# Side-chain substitutions in a minibinder against peptide deformylase

The target is bacterial peptide deformylase.

Target sequence: MRCLAPSSGFGYYRSQSSYMTIRSIFTLESSILRQKSANVKDSEIGAKELNELIFDMQETMEKADGIGLAAPQVGVSKRVIIAELSGCIQAFINPRIISRSMRKIKVDEGCLSVPNVFGFVKRSKSIKLSALDQNWNKIKKTFSGLDAVIIQHEIDHLDGILFIDKVEKFTRHQRL

Starting binder: MKLEEVAEAFKSKFSKEELKELQKALYNEEFSPYSELIEIMKEYGVEADSIEETADIIIEALSILGVYVEI

In silico complex, binder last:
């Protein structure tokens, strides 16, 4: 069981398991995955719908054995991502990479929205991220290694970019 | 060819879950847990001039076994 980053308001809210919804994961044929997702507006911050989206994305990702998920993958064209970072699931709203290292690392990536396709992608080894966290606090934080890779992969989804656009070498024989 | 033999040797010694954890460690530059993988590589005549090149070879061998990051 992955740890969850602390979130305010859990003690009374959504204690019933029937309200944790597994959402459908859209695959590469879906046009939403090629759209640029909309910013979450200030008026949506802290709203019930945004909280429900984040919780549903976390449950959906865990059920699918993924370590990242972006809102367009569940049919919601908003700039929201979740990621398992150093063993803890975190959410980022309106994430933006404000700087990147010149050094890159090569990772054999898969994607929940592109089943049975895998490949080597080079990504910045380190990034600085500006976002709101799951408690609606503004953050500017440096991530490196696998954590940086996950965040870059998920932000690409918000811009309609799939990892297969960046693969240098497919690593398994799969149909695209 | 030797890389595929190395990959099969990794599979025979480690579970897929163990190999996934070793891969995560490699991506985070935590190199101490994989000395056994390096020993296997040497048995098949696979060596590299640097720690970075060694890590790349291990990553490619793990990729042959279907060990990847599901993001």
């Amino acid at each position: 069981m992955r740890c969850l980053a602390p979130s305010s308001g859990f003690g009374y809210y959504r204690s019933q398991s029937s309200y944790m919804t597994i959402r459908s994961i859209f695959t590469l044929e879906s046009s939403i995955l090629r759209q640029k997702s909309a910013n979450v507006k200030d008026s949506e911050i802290g709203a019930k719908e945004l909280n429900e989206l984040i919780f549903d994305m976390q449950e959906t990702m865990e059920k699918a054995d993924g370590i990242g998920l972006a809102a367009p993958q569940v049919g919601v064209s908003k700039r929201v991502i979740i990621a398992e970072l150093s063993g803890c699931i975190q959410a980022f709203i309106n994430p933006r990479i404000i700087s990147r290292s010149m050094r890159k690392i090569k990772v054999d990536e898969g994607c929940l929205s592109v089943p049975n396709v895998f490949g080597f992608v080079k990504r910045s080894k380190s990034i600085k991220l500006s976002a709101l966290d799951q408690n609606w606090n503004k953050i500017k934080k440096t991530f490196s290694g696998l954590d940086a890779v996950i965040i870059q992969h998920e932000i690409d989804h918000l811009d309609g970019i799939l990892f297969i656009d960046k693969v240098e070498k497919f690593t398994r024989h799969q149909r695209l | 060819m030797k890389l595929e033999e190395v990959a099969e040797a990794f599979k025979s010694k480690f579970s897929k879950e163990e190999l996934k954890e070793l891969q995560k460690a490699l991506y985070n530059e935590e190199f101490s847990p994989y000395s056994e993988l390096i020993e296997i590589m040497k048995e098949y005549g696979v060596e590299a001039d640097s720690i970075e090149e060694t890590a790349d070879i291990i990553i490619e061998a793990l990729s042959i076994l279907g060990v990847y990051v599901e993001i």

All structures and binding changes described here come from computation, not from experimental observation.

## Round 1: Glu29 to Gln, Tyr68 to Arg

Replacing the binder's Glu29 with Gln and Tyr68 with Arg leaves predicted binding about the same. Both sit in loops. Gln29 still rests against the target's Lys125 but, being neutral, loses the salt bridges to Lys125 and Arg103. Arg68 gains a salt bridge to the target's Asp108 and stays against Phe118, while losing contact with Gly110. These gains and losses may offset each other. The starting design remains the incumbent, the best design so far.

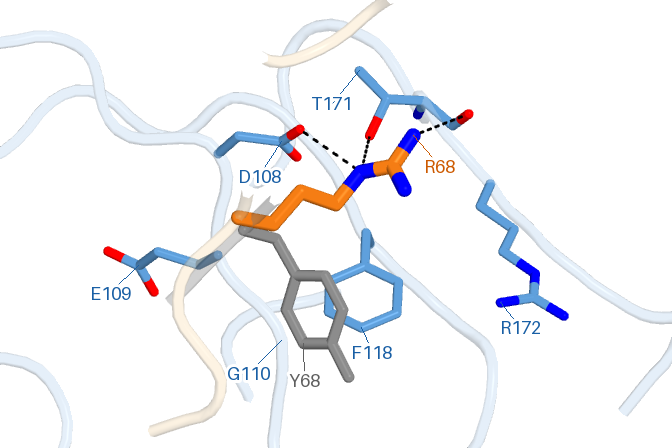
Tyr68 to Arg near the target's Asp108 and Phe118, with the old side chain gray, the new one orange and target residues blue. These views use one predicted model apiece and draw its polar contacts as dashes; a bond that most other predictions lack is treated as absent in the text.

## Round 2: Ile59 to Gln, Tyr68 to Lys

Ile59 to Gln together with Tyr68 to Lys is predicted to impair binding, and the variant has no reliable placement on the target. In the incumbent, Ile59 in helix 4 leans on the target's Phe120, and Tyr68 covers Asp108, Gly110 and Phe118. Polar replacements may suit these aromatic neighbours poorly, although Arg was tolerated at 68. Neither is kept.

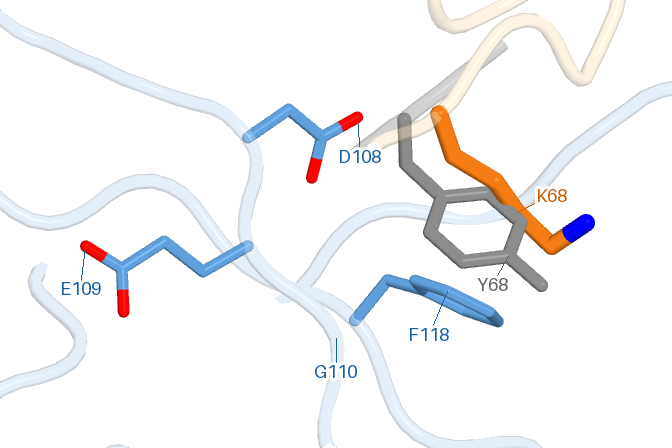
Tyr68 to Lys beside the target's Asp108, Gly110 and Phe118.

## Round 3: Asp56 to Glu, Glu70 to Asp

With Asp56 to Glu and Glu70 to Asp, predicted binding falls sharply and the pose becomes uncertain. Asp56, in helix 4, only grazes the target's Lys106. Glu70, in the binder's strand, is much more involved, touching the target's Gly66, Cys111 and Leu112 and hydrogen bonding to the backbone of Ile67 and Leu112. Shortening it is the likelier problem, since its carboxylate would have less reach. The incumbent stands.

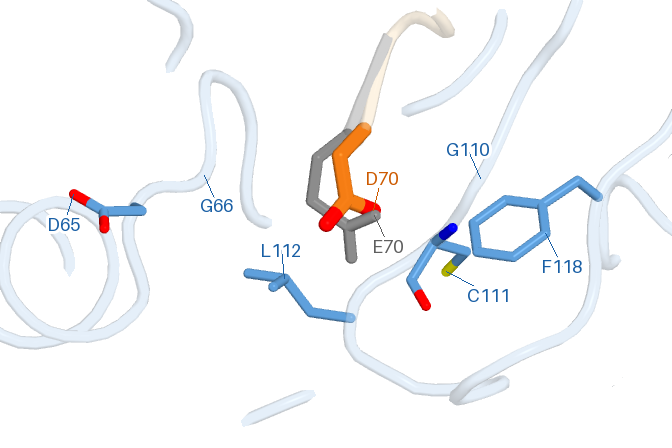
Glu70 to Asp among the target's Gly66, Cys111 and Leu112.

## Round 4: Lys24 to Asn, Asn28 to Ser

Lys24 to Asn and Asn28 to Ser, both in helix 2, are predicted to impair binding severely, with no dependable pose. The original residues converge on the target's Leu146: Lys24 lies against it, and Asn28 hydrogen bonds to its backbone. The shorter replacements may simply not reach. Both are dropped.

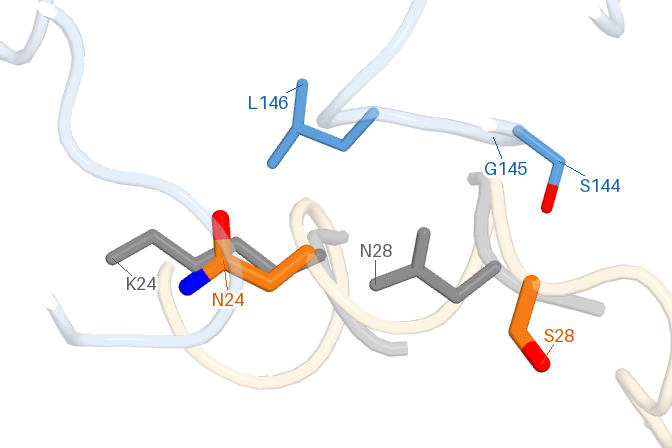
Lys24 to Asn and Asn28 to Ser, overlaid on the earlier design's pose, near the target's Gly145 and Leu146.

## Round 5: Ile59 to Val, Ile71 to His

A large predicted loss of binding follows Ile59 to Val plus Ile71 to His, and the placement is again doubtful. Val only trims the residue facing the target's Phe120. His makes a bigger chemical change, putting a polar ring at the binder's C-terminus, where Ile71 nestles among the target's Ile67, Glu109, Ile150 and His153. That partly greasy site probably prefers an aliphatic group. The pair is discarded.

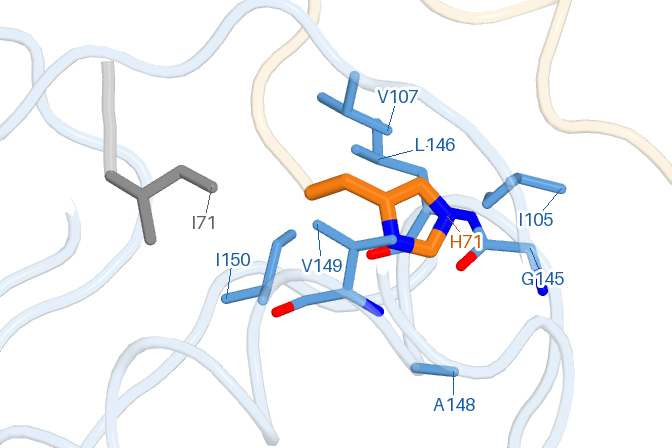
Ile71 to His, overlaid on the earlier design's pose, with the target's Leu146, Val149 and Ile150.

## Round 6: Glu70 to Val, Ile71 to Gln

Changing Glu70 to Val and Ile71 to Gln is predicted to impair binding greatly, leaving no trustworthy pose. Val cannot make side-chain hydrogen bonds to the target's backbone around Leu112, and Gln brings an amide to the site lined by the target's Ile67 and Ile150. Either mismatch could be responsible, so the incumbent keeps a polar residue followed by a hydrophobic one.

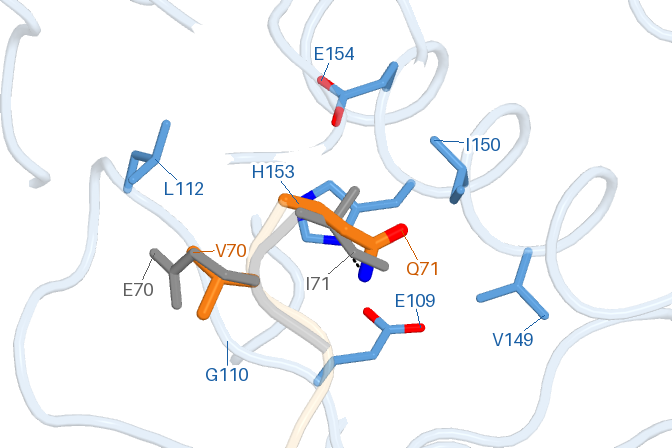
Glu70 to Val and Ile71 to Gln near the target's Leu112, Ile150 and His153.

## Round 7: Glu52 to Asp, Glu70 to Gln

Glu52 to Asp combined with Glu70 to Gln is predicted to improve binding. Glu52, in helix 4, had no lasting contact, whereas Asp52 forms a salt bridge with the target's Arg103. Gln70 stays against the target's Leu112 and keeps the main-chain pairing with Ile67, but now hydrogen bonds to the backbone of Cys111 instead of Leu112. An amide retains the reach of Glu without its charge, which may suit a backbone-lined site. Either substitution could account for the gain, and both enter the new incumbent.

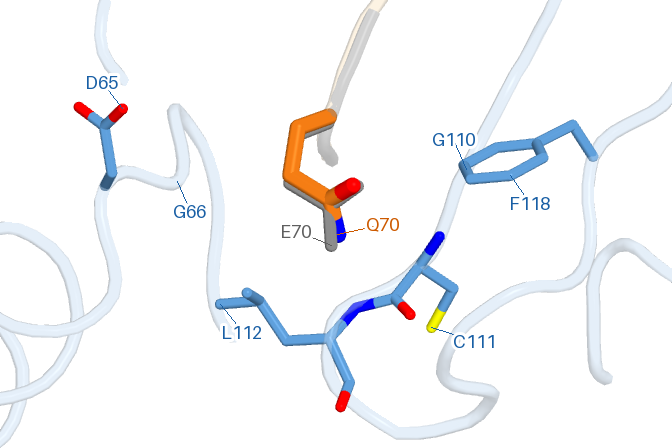
Glu70 to Gln beside the target's Gly110, Cys111 and Leu112.

## Round 8: Ile59 to Val, Tyr68 to Gly

Predicted binding improves with Ile59 to Val and Tyr68 to Gly. Val59 keeps the contact with the target's Phe120 and also meets Lys106. Gly68 gives up the ring's packing against the target's Asp108, Gly110, Phe118 and His173, making only glancing contacts.

Nearby, the binder's Gly66 gains a backbone hydrogen bond to the target's Arg172, and Gln70 reaches Phe118 while losing its pairing with Ile67. A more flexible loop may allow this adjustment. Both substitutions are carried forward, and Val59's presence here suggests that His71 was the trouble in round 5.

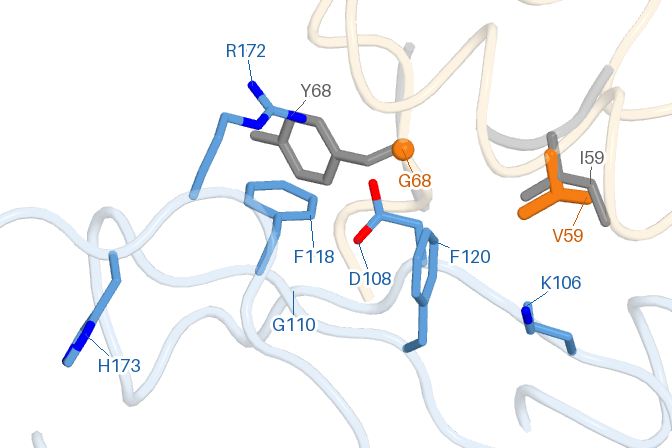
Ile59 to Val and Tyr68 to Gly with the target's Lys106, Phe118, Phe120 and Arg172.

## Round 9: Glu29 to Arg, Asp52 to Trp

Swapping Glu29 for Arg and Asp52 for Trp is predicted to impair binding. Arg29 loses the salt bridges to the target's Arg103 and Lys125 and finds no stable partner. Trp52 lies against those same residues but cannot replace Asp52's salt bridge to Arg103. This positive patch appears to value opposite charge over bulk, and the incumbent is retained.

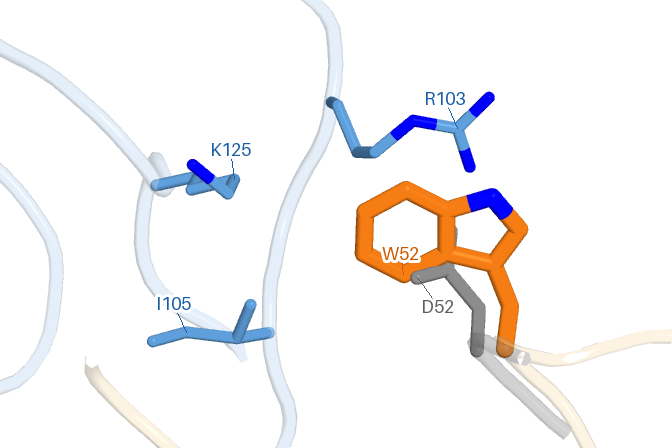
Asp52 to Trp next to the target's Arg103, Ile105 and Lys125.

## Round 10: Asp52 to Arg, Val59 to Met

Asp52 to Arg with Val59 to Met is predicted to impair binding markedly. Arg52 puts a positive charge beside the target's Arg103, probably turning attraction into repulsion. Met59, though longer than Val, only brushes the target's Lys106 and Phe120. The binder's Ser63 also loses its hydrogen bond to the target's Asp108. A new salt bridge from binder Glu60 to target Lys169 does not rescue the variant, which is set aside.

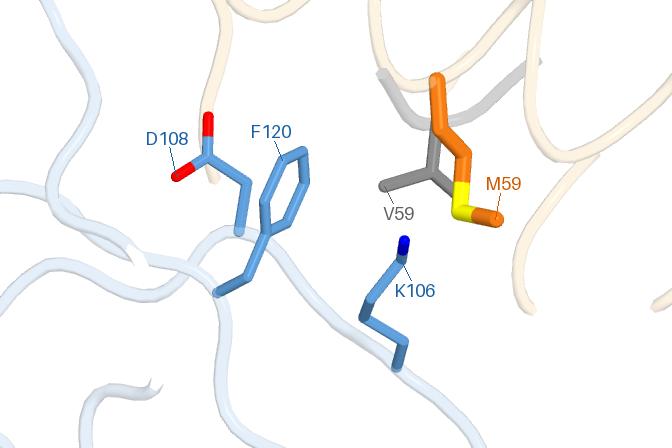
Val59 to Met facing the target's Lys106, Asp108 and Phe120.

## Round 11: Val59 to Arg, Glu60 to Ala

Predicted binding drops steeply with Val59 to Arg and Glu60 to Ala, and no convincing pose emerges. In the incumbent, both residues touch the target's Phe120, and Glu60 forms a salt bridge with Lys106. The substitutions remove that acid and add a positive charge next door, a plausible mismatch for the lysine. Neither is adopted.

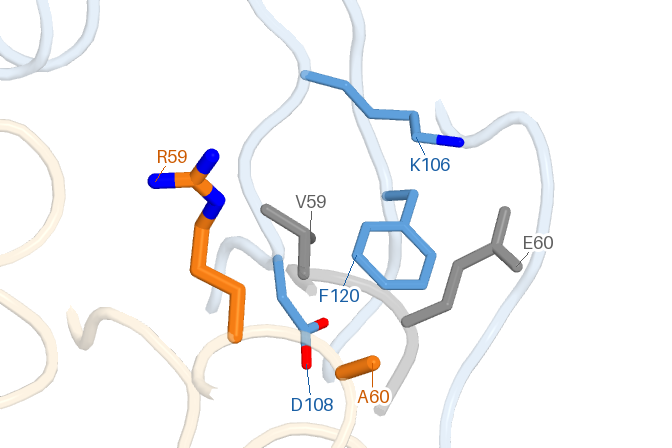
Val59 to Arg and Glu60 to Ala near the target's Lys106 and Phe120.

## Round 12: Glu29 to Gln, Gln70 to Asp

Glu29 to Gln alongside Gln70 to Asp is predicted to impair binding. Gln29 stays against the target's Lys125, but a hydrogen bond replaces the salt bridges to Lys125 and Arg103. Asp70 still bonds to the backbone of the target's Cys111, yet loses the packing against Gly110, Leu112 and Phe118. As in round 3, Asp may be too short here. The incumbent holds.

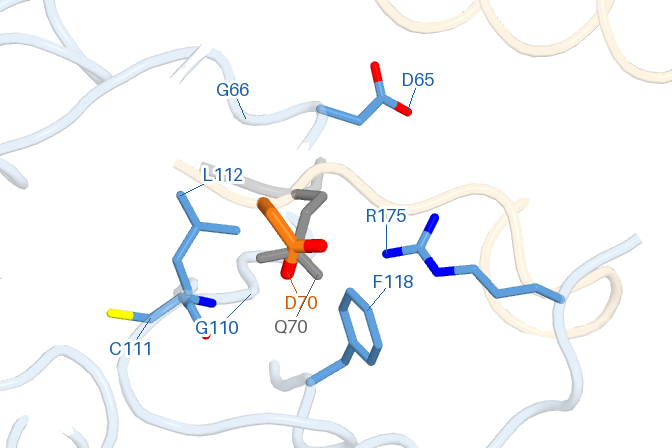
Gln70 to Asp with the target's Gly110, Cys111, Leu112 and Phe118.

## Round 13: Gly68 to Gln, Val69 to Leu

Gly68 to Gln and Val69 to Leu make little difference to predicted binding. Gln68 adds hydrogen bonds to the target's Asp108, Thr171 and Arg172 and rests on Phe118. Leu69, in the strand, stays against the target's Leu146 and trades Val107 for Ile67, keeping the main-chain pairing with Gly110 but not Asp108.

Salt bridges shift too: the binder's Lys20 and Lys24 engage the target's Asp65 and Glu84, while its Asp52 and Glu60 release Arg103 and Lys106. The exchange looks roughly even, and the incumbent stays.

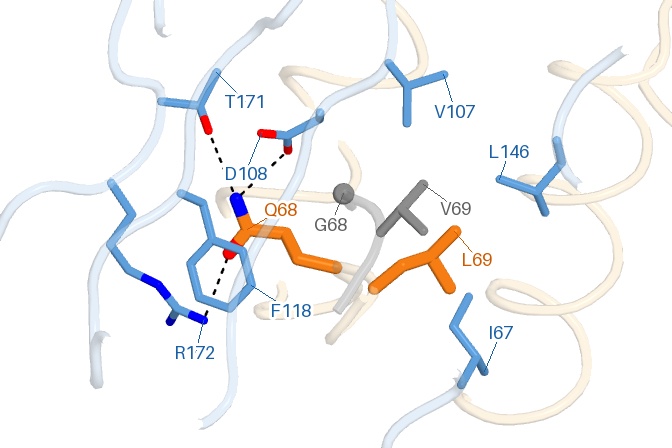
Gly68 to Gln and Val69 to Leu among the target's Ile67, Asp108, Leu146 and Arg172.

## Round 14: Leu22 to Met, Tyr27 to Leu

In helix 2, Leu22 to Met with Tyr27 to Leu is predicted to improve binding. Position 22 makes no sustained target contact either way. Leu27 keeps Tyr's contacts with the target's Val107 and Leu146, adds Ile105, and forms a main-chain hydrogen bond with Leu146. The binder's Asn28 now also touches the target's Leu146 and bonds to the backbone of Asp147.

The smaller aliphatic side chain may let the helix settle more snugly on this hydrophobic patch, though an indirect effect of Met22 cannot be excluded. Both join the incumbent.

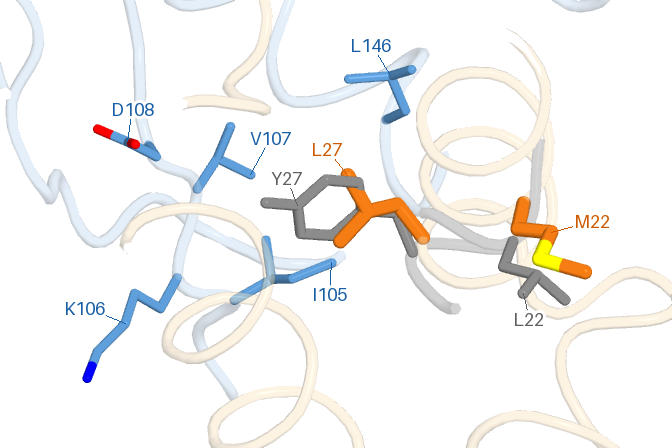
Leu22 to Met and Tyr27 to Leu, shown with the target's Ile105, Val107 and Leu146.

## Round 15: Glu29 to Gln, Glu60 to Arg

Taken together, Glu29 to Gln and Glu60 to Arg are predicted to impair binding. Gln29 loses the salt bridge to the target's Lys125 and hardly reaches it. Arg60 still lies on the target's Phe120 but faces Lys106 with a like charge. The binder's Asp56 takes over the salt bridge to Lys106, apparently without making up the loss, so both glutamates stay.

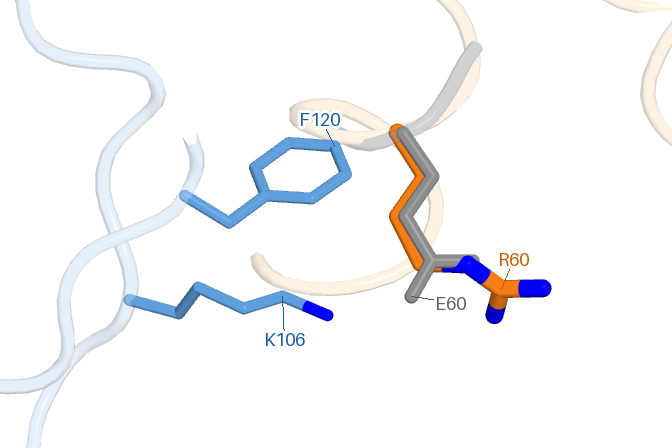
Glu60 to Arg beside the target's Lys106 and Phe120.

## Round 16: Asp56 to Asn, Ser63 to Pro

Predicted binding is impaired by Asp56 to Asn plus Ser63 to Pro. Asn56 turns a faint contact with the target's Lys106 into a hydrogen bond. Pro63 touches the target's Asp108, Phe120 and Thr171, but lacks the hydroxyl for Ser's hydrogen bond to Asp108 and may distort helix 4. The binder's Asp52 also loses the target's Arg103, and its Asn28 loses the bond to Asp147, which hints at a wider shift. The variant is not kept.

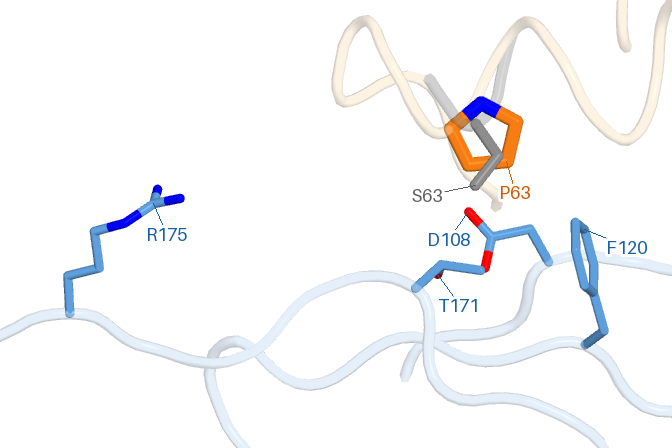
Ser63 to Pro near the target's Asp108, Phe120 and Thr171.

## Round 17: Lys24 to Arg, Ile71 to Leu

Lys24 to Arg and Ile71 to Leu leave predicted binding essentially unchanged. Arg24 lies against the target's Leu146 as Lys did. Leu71 preserves the contacts with the target's Ile67, Glu109, Gly110 and His153, adding Ile150 and a main-chain bond to Leu112. Meanwhile, the binder's Leu27 loses the target's Val107, and its Gln70 loses Phe118. These conservative replacements seem tolerated, but the incumbent remains.

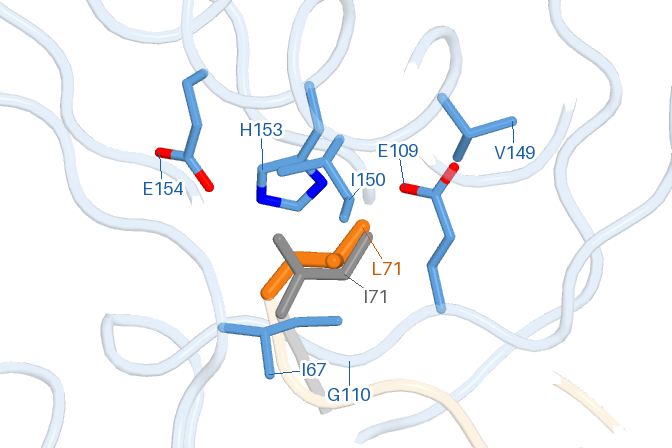
Ile71 to Leu among the target's Ile67, Glu109, Ile150 and His153.

## The best design

The round 14 incumbent is the best overall, with a confidently modelled interface and much better predicted binding than the start. It carries Leu22 to Met, Tyr27 to Leu, Glu52 to Asp, Ile59 to Val, Tyr68 to Gly and Glu70 to Gln.

Final binder: MKLEEVAEAFKSKFSKEELKEMQKALLNEEFSPYSELIEIMKEYGVEADSIDETADIIVEALSILGVGVQI

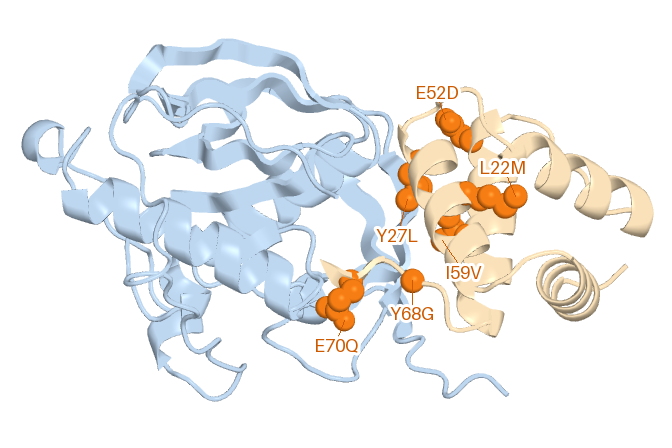
The whole final complex, with the target pale blue, the binder pale orange and the side chains that differ from the start as orange spheres.

## What this target wants from a binder

Because the substitutions came in pairs, individual preferences are inferences. The predictions favor a C-terminal strand that pairs with the backbone of the target's Asp108 and Gly110. It should offer Val or Leu at 69, Gln at 70 to reach the target's Cys111 and Leu112, and Ile or Leu at 71. Gly suffices at 68, where added contacts did not bring a better prediction.

Against the target's Ile105, Val107 and Leu146, they favor Leu at binder position 27, supported by a long side chain at 24 and Asn28 bonding to the target's backbone. Around the target's Phe120, they favor a compact Val59, with Ser63 hydrogen bonding to the target's Asp108. The target's Arg103, Lys125 and Lys106 are best met by acids: the binder's Glu29, Asp52 and Glu60.

The changes to avoid, on these predictions, are positive charges at 29, 52 or 60, long side chains at 59, Pro at 63, Asp or Val at 70, polar residues at 71, and shortening 24 and 28 together.